A proline in a loop, flanked in the chain by a glycine and a leucine, marks the site that this nanobody covers on an HTH marR-type domain-containing protein from Gemmata.

Target sequence: MPDPFSTLTERRLAVLKVLAKRGPLTIQQIAAETGSSRHAVERVLNYEWFERLNSGRASLFGLTEDGKQKVSECEST

Starting nanobody: QVQLQESGGGLVQAGGSLRLSCAASGNIFEIFYMGWYRQAPGKERELVAGILDNGRTNYADSVKGRFTISRDNAKNTVYLQMNSLKPEDTAVYYCAVQAILDPGEDDPDTYWGQGTQVTVSS

Predicted complex (target, then binder):
Amino acid sequence: MPDPFSTLTERRLAVLKVLAKRGPLTIQQIAAETGSSRHAVERVLNYEWFERLNSGRASLFGLTEDGKQKVSECEST
Amino acid sequence: QVQLQESGGGLVQAGGSLRLSCAASGNIFEIFYMGWYRQAPGKERELVAGILDNGRTNYADSVKGRFTISRDNAKNTVYLQMNSLKPEDTAVYYCAVQAILDPGEDDPDTYWGQGTQVTVSS
Repeated sequence: MPDPFSTLTERRLAVLKVLAKRGPLTIQQIAAETGSSRHAVERVLNYEWFERLNSGRASLFGLTEDGKQKVSECEST
Repeated sequence: QVQLQESGGGLVQAGGSLRLSCAASGNIFEIFYMGWYRQAPGKERELVAGILDNGRTNYADSVKGRFTISRDNAKNTVYLQMNSLKPEDTAVYYCAVQAILDPGEDDPDTYWGQGTQVTVSS
């Protein structure tokens, strides 16, 4: 299956937008929403826009304040 | 198998307050996240506020300082206290949960309520 994104930056922006719209999601949910592999999502999430929100059985990821700011910048054009 | 029942919506004057409730029932093993979303006519559904099983909260910028999310874990219920309401807050409000129903499952799924109308008149 071809990768729908040509760069890490493009995938990282897609994940940012999914989390902004959907709220907290697991890696598996993010992978399904973006057509990405689990590994590709893990690489995306290792960045200042994202954080692991809890430590329970399932790990949910969401946006940091930096991530929220980036969403606002993307929507201002 | 999972049922989310929202309540507390209605018509209110600008500057007023409402308190929304959403009770999750059914065969639920564990709830990781409960959130409130809203959708105005012609607009996309947007996140309003969320609360995690560890008590951590998150709010949309447009509601910070006016809305407060809380949860009662014993009742599997999430609340949204909405103060200083504005006409722009008019929308159908939905609750959602991220939950595992079966203890043998590792990945939660998202479950949605049917929505409750909030109308803020000027």

All structures and outcomes here are computed, not measured. Numbering runs sequentially along each chain and follows no antibody scheme. Every replacement is in the binder, and each variant is compared with the template, the best design so far. Replacements carry forward only when a variant becomes the template.

Problem: With D107E and D109N in CDR3, is the binder predicted to hold the target more firmly?

Solution: Yes, and this variant becomes the template. Asp107 rests against target Gln28; the longer Glu107 keeps that contact and adds a hydrogen bond to target Thr26. Position 109 only grazes target Gln29 either way. This pairing alone cannot apportion the credit.

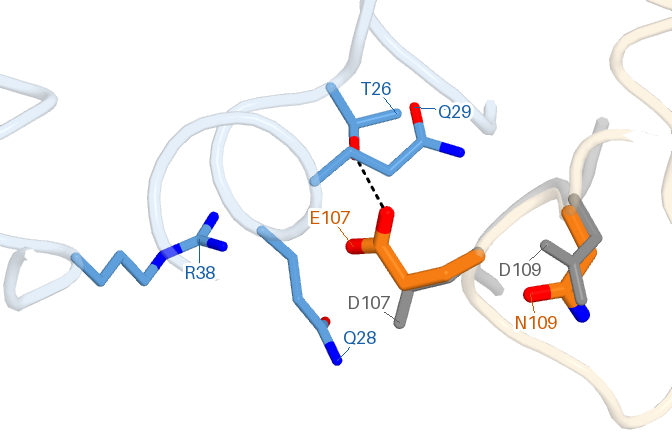
D107E and D109N, with old side chains gray, new ones orange, and target Thr26, Gln28, Gln29 and Arg38 blue. Here and below, any dashes link polar atoms that lie close in one sampled model; some don't hold up in repeat predictions, and the text doesn't count them.

Problem: How would L52Y and R56M in CDR2 change the interaction?

Solution: They are predicted to weaken it greatly. In the template, Leu52 packs against target Leu53 and Arg56 forms a salt bridge with target Glu51. The variant cannot be placed reliably, perhaps because tyrosine crowds the site while methionine removes the charge.

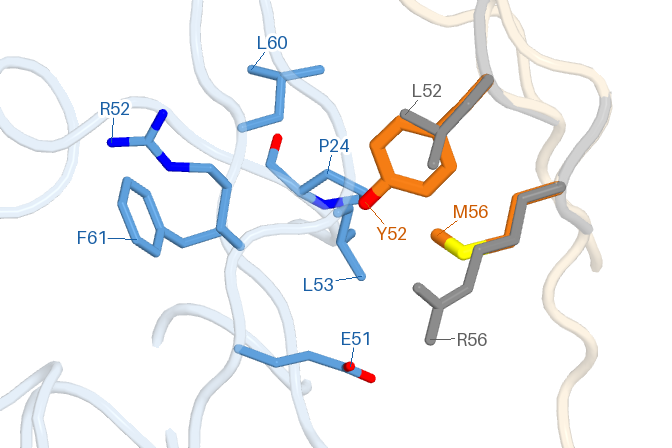
L52Y and R56M laid onto the template's pose, near target Glu51, Leu53 and Leu60.

Problem: F32L in CDR1 would impair recognition of the target. True?

Solution: Not true; predicted recognition improves, making this the template. Phe32 lies against target Arg57 and Ala58, whereas the smaller Leu32 merely brushes target Ala58 and Leu60. These lighter contacts do not explain the gain.

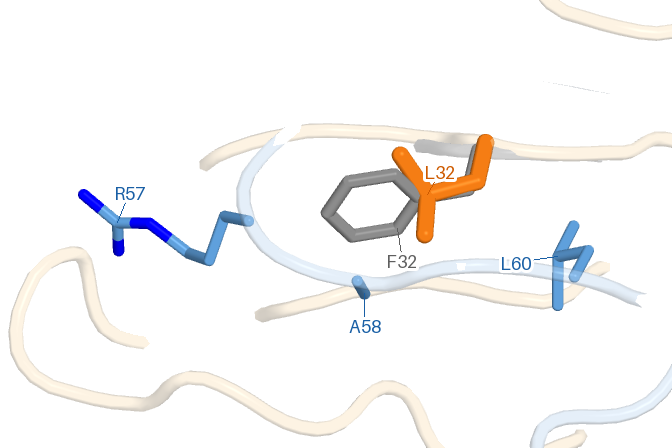
F32L beside target Arg57, Ala58 and Leu60.

Problem: Is the CDR2 variant with L52Q and N58D an upgrade or a downgrade?

Solution: A predicted downgrade. Gln52 still meets target Leu53, and Asp58 turns a hydrogen bond with target Lys68 into a salt bridge. Binder Leu47 gains a backbone hydrogen bond to target Lys21, while binder Glu107 leaves target Gln28. Setting a polar amide against leucine may cost more than the new bonds return.

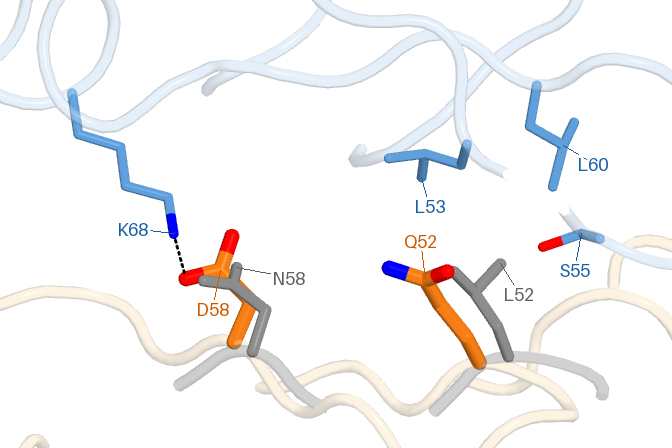
L52Q and N58D near target Leu53, Leu60 and Lys68.

Problem: In which direction do R56F in CDR2 and T110A in CDR3 push predicted binding?

Solution: Downward. Phe56 gives up the salt bridge to target Glu51 and finds no stable partner. Ala110, lacking threonine's hydroxyl, loses a hydrogen bond to target Arg22 and only skims target Gln29. Binder Glu107 also loses its contacts, and new packing by binder Leu32 and Gln98 against target Leu60 apparently cannot compensate.

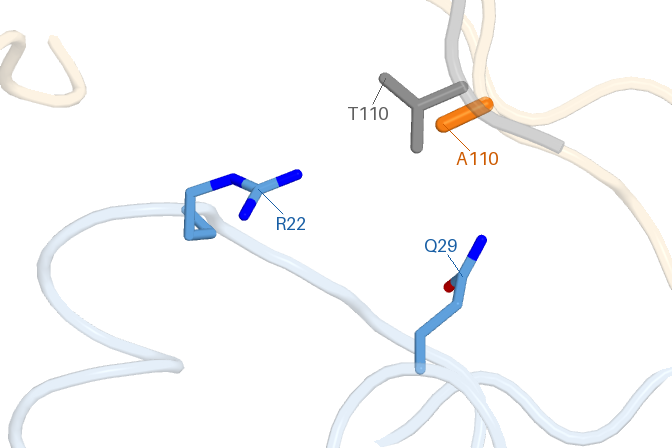
T110A with target Arg22 and Gln29.

Problem: With E107D in CDR3, is the binder expected to grip more firmly?

Solution: No, less firmly. Aspartate loses glutamate's hydrogen bond to target Thr26 and scarcely reaches target Gln28 and Ala58. The charge is unchanged, so this lone reversal suggests that side-chain length matters here.

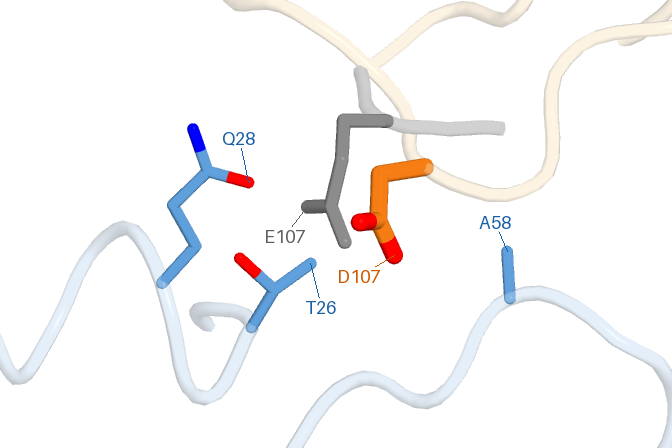
E107D beside target Thr26, Gln28 and Ala58.

Problem: How would E105D in CDR3 alter the modelled interaction?

Solution: It likely wouldn't change it. Either residue hydrogen-bonds to target Arg57 through its own backbone, which probably makes the side chain's length unimportant.

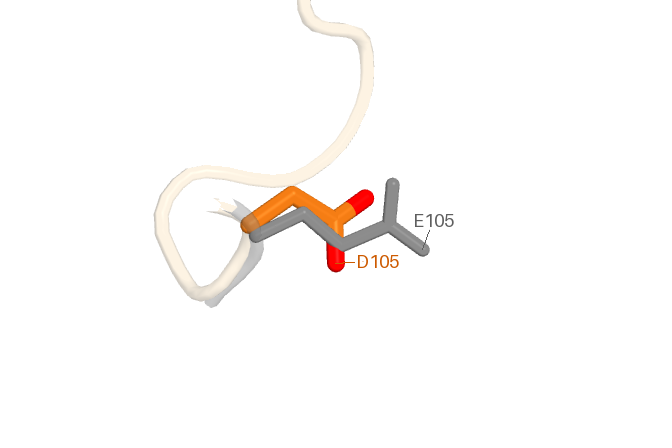
E105D, with no target residue close enough to be drawn.

Problem: I100L and E107D in CDR3 would impair recognition. True?

Solution: True, predicted recognition suffers. Ile100 leans on target Arg57, but the differently branched Leu100 just grazes target Ala58. Asp107 again loses the bond to target Thr26. Since E107D is unfavorable alone, leucine's share is uncertain.

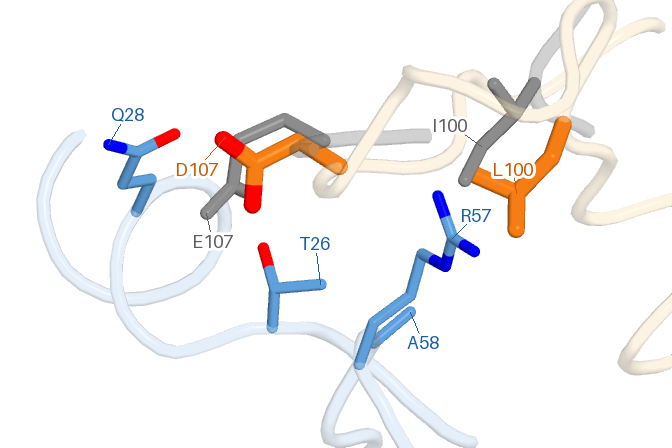
I100L and E107D near target Thr26, Gln28, Arg57 and Ala58.

Problem: For binding, is Q98H in CDR3 an upgrade or a downgrade?

Solution: A large predicted downgrade. Gln98 hydrogen-bonds to the target's Pro24 backbone and to its Gln29. Histidine keeps the former bond and touches target Leu60, but loses the latter. Its rigid ring seemingly cannot serve both partners as the flexible glutamine does.

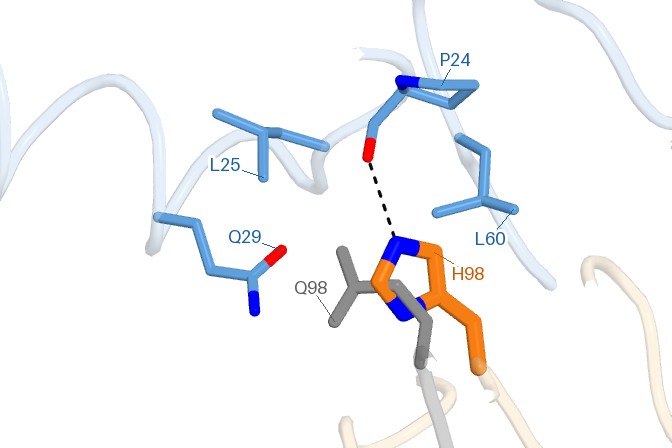
Q98H among target Pro24, Leu25, Gln29 and Leu60.

Problem: Which way do L52Y and R56N in CDR2 move computed binding?

Solution: Sharply downward, with no dependable bound arrangement. Tyrosine is bulkier than the leucine that meets target Leu53, and short, neutral asparagine cannot reproduce the salt bridge to target Glu51. Both L52Y variants fare badly, but both also remove Arg56.

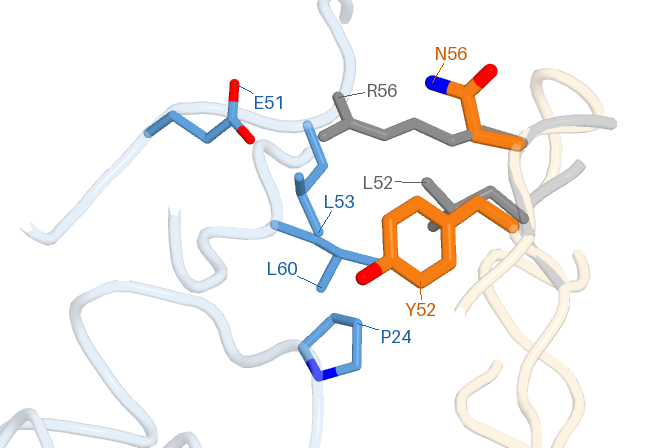
L52Y and R56N laid onto the template's pose, near target Glu51 and Leu53.

Problem: Given Y33N in CDR1 and I100M in CDR3, would the modelled binder hold on more firmly?

Solution: No, far less firmly. The template sets Tyr33 against target Pro24 and Ile100 against target Arg57; the variant finds no convincing placement. Aromatic rings pack well on proline, so losing tyrosine is a plausible cause, though methionine may contribute.

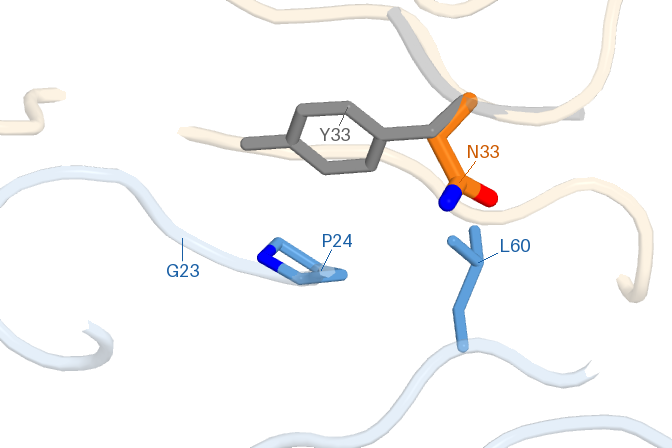
Y33N laid onto the template's pose, near target Gly23, Pro24 and Leu60.

Problem: What would Y33G in CDR1 and L52A in CDR2 do to the interaction?

Solution: They are predicted to weaken it severely. Both strip away bulk that covers target Pro24 and Leu53, respectively. The binder's position becomes uncertain, probably because too little nonpolar surface remains to seat it.

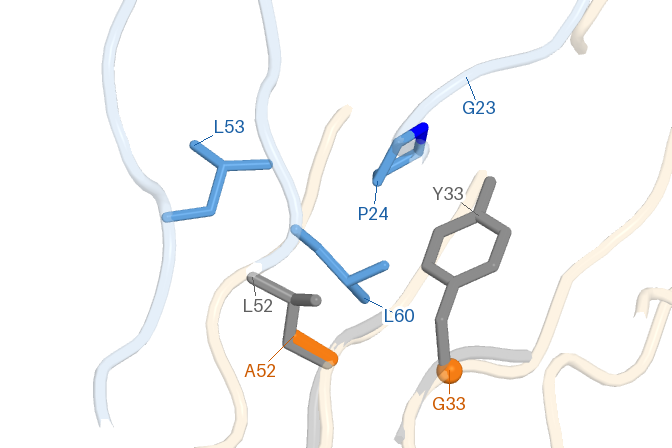
Y33G and L52A laid onto the template's pose, near target Pro24 and Leu53.

Problem: Y33W in CDR1 and I100Q in CDR3 would impair recognition. True?

Solution: True, as predicted recognition falls. Trp33 still covers target Pro24, but Gln100 leaves target Arg57 and only brushes target Ala58. Binder Glu107 trades target Gln28 for a salt bridge with target Arg38, while binder Glu105 and Thr110 lose their hydrogen bonds. An aromatic ring may preserve the overall fit while CDR3 loosens.

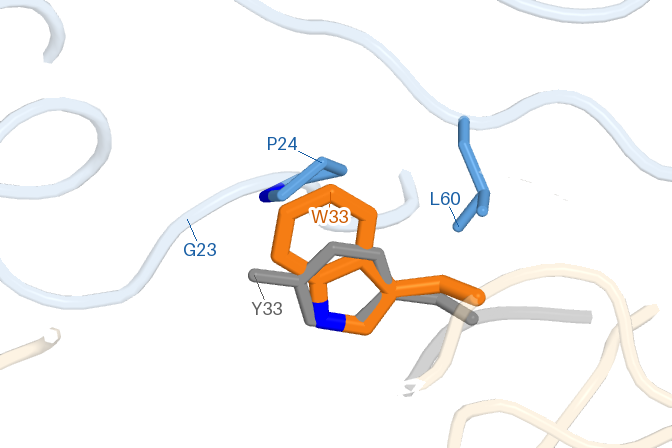
Y33W with target Gly23, Pro24 and Leu60.

Problem: Is L32I in CDR1 with R56N in CDR2 an upgrade or a downgrade?

Solution: A computed downgrade. Ile32 settles against target Leu60, which leucine only skims, but Asn56 has no lasting contact. Losing the salt bridge to target Glu51 probably outweighs the added packing.

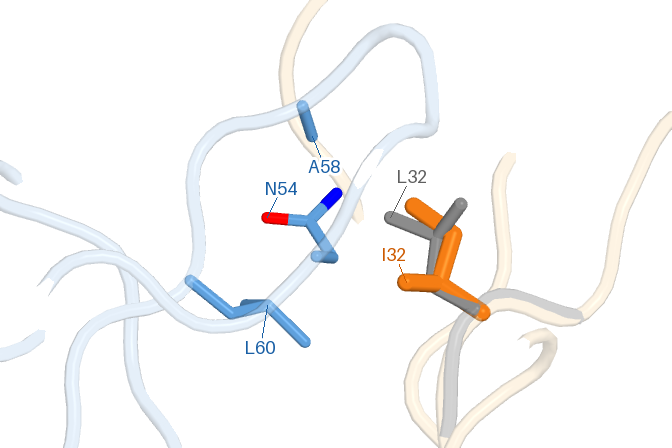
L32I near target Asn54, Ala58 and Leu60.

Problem: In which direction do Y33S in CDR1 and N109D in CDR3 push predicted binding?

Solution: Steeply downward, leaving no trustworthy pose. Asn109 hardly meets target Gln29 in the template, so the likelier cause is that small, polar serine cannot replace the ring on target Pro24.

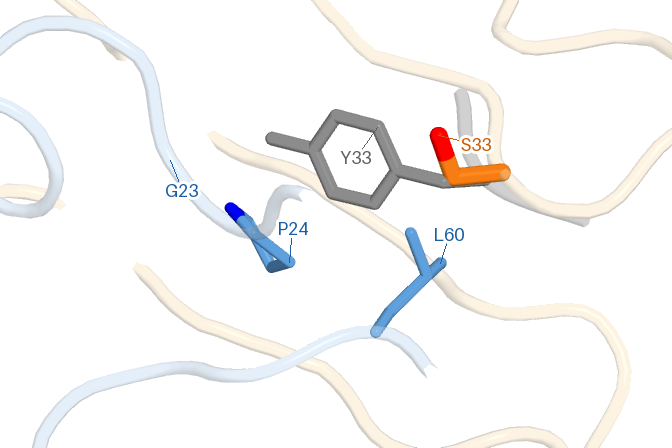
Y33S beside target Gly23, Pro24 and Leu60.

Problem: With F29Q in CDR1 and Q98F in CDR3, is the predicted hold firmer?

Solution: No, much weaker, and no reliable complex emerges. Phe29 only grazes target Arg57 in the template, whereas Gln98 bonds to target Pro24 and Gln29. A phenylalanine side chain cannot make those hydrogen bonds, which may be the larger loss.

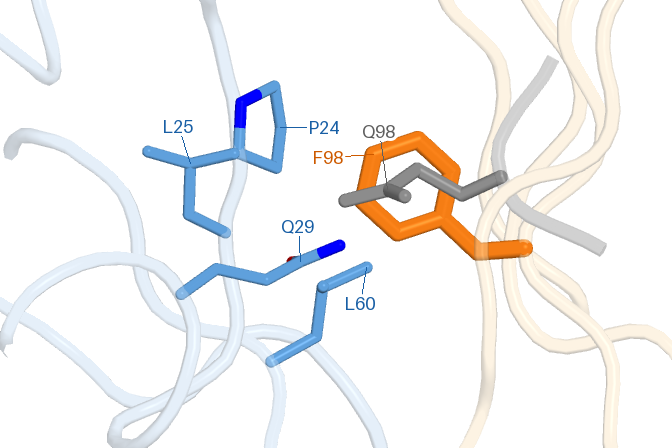
Q98F among target Pro24, Leu25, Gln29 and Leu60.

Problem: How would N58V in CDR2 and T110I in CDR3 change the interaction?

Solution: They are predicted to strengthen it, and this variant becomes the template. Hydrogen bonds to target Lys68 and Arg22 give way to packing, with Val58 on target Pro24 and Ile110 on target Gln29. Binder Leu47 gains a backbone hydrogen bond with target Lys21 and contact with target Gly23, and binder Leu52 reaches target Asn54. The closer fit apparently outweighs the lost bonds, including that of binder Glu107 to target Thr26.

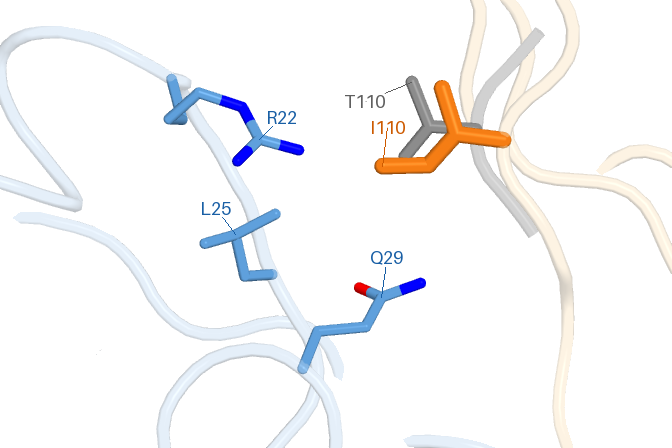
T110I near target Arg22, Leu25 and Gln29.

Problem: D106E in CDR3 would impair recognition. True?

Solution: Not true; predicted recognition stays about steady, and the template is retained. Either acid makes only glancing contact with target Arg57 and Ala58, so the extra length seems to find no use.

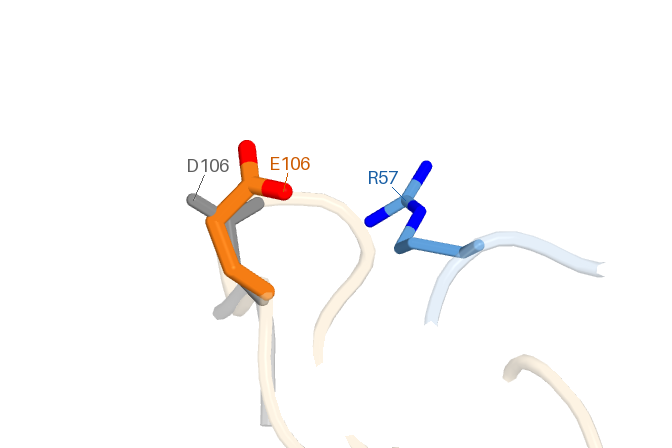
D106E beside target Arg57.

The best design overall carries F32L, N58V, D107E, D109N and T110I. Its interface is confidently modelled, and it is predicted to bind far better than the starting nanobody.

Final sequence: QVQLQESGGGLVQAGGSLRLSCAASGNIFEILYMGWYRQAPGKERELVAGILDNGRTVYADSVKGRFTISRDNAKNTVYLQMNSLKPEDTAVYYCAVQAILDPGEDEPNIYWGQGTQVTVSS

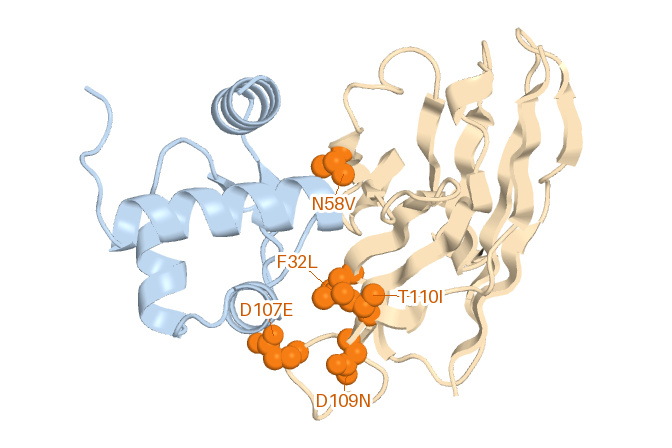
The final complex, with the target pale blue, the binder pale orange and side chains that differ from the start as orange spheres.

The predictions favor a binder that surrounds target Pro24, with aromatic Tyr33 against its ring and Gln98 bonding to its backbone and to target Gln29. They also favor nonpolar Leu52 on target Leu53, positive Arg56 opposite target Glu51, and Ile100 against target Arg57, although these preferences come from paired replacements. In the framework, Tyr37, Glu44 and Leu47 engage the target from Lys21 to Gly23.

Around that core, the models prefer leucine to phenylalanine at binder position 32, and branched nonpolar residues at 58 and 110 together. Glutamate beats aspartate at 107, though its hydrogen bond is absent from the final complex, and either acid serves at 105 and 106. The predictions argue against small residues at 33, rings at 98, departures from leucine at 52, and loss of the positive charge at 56.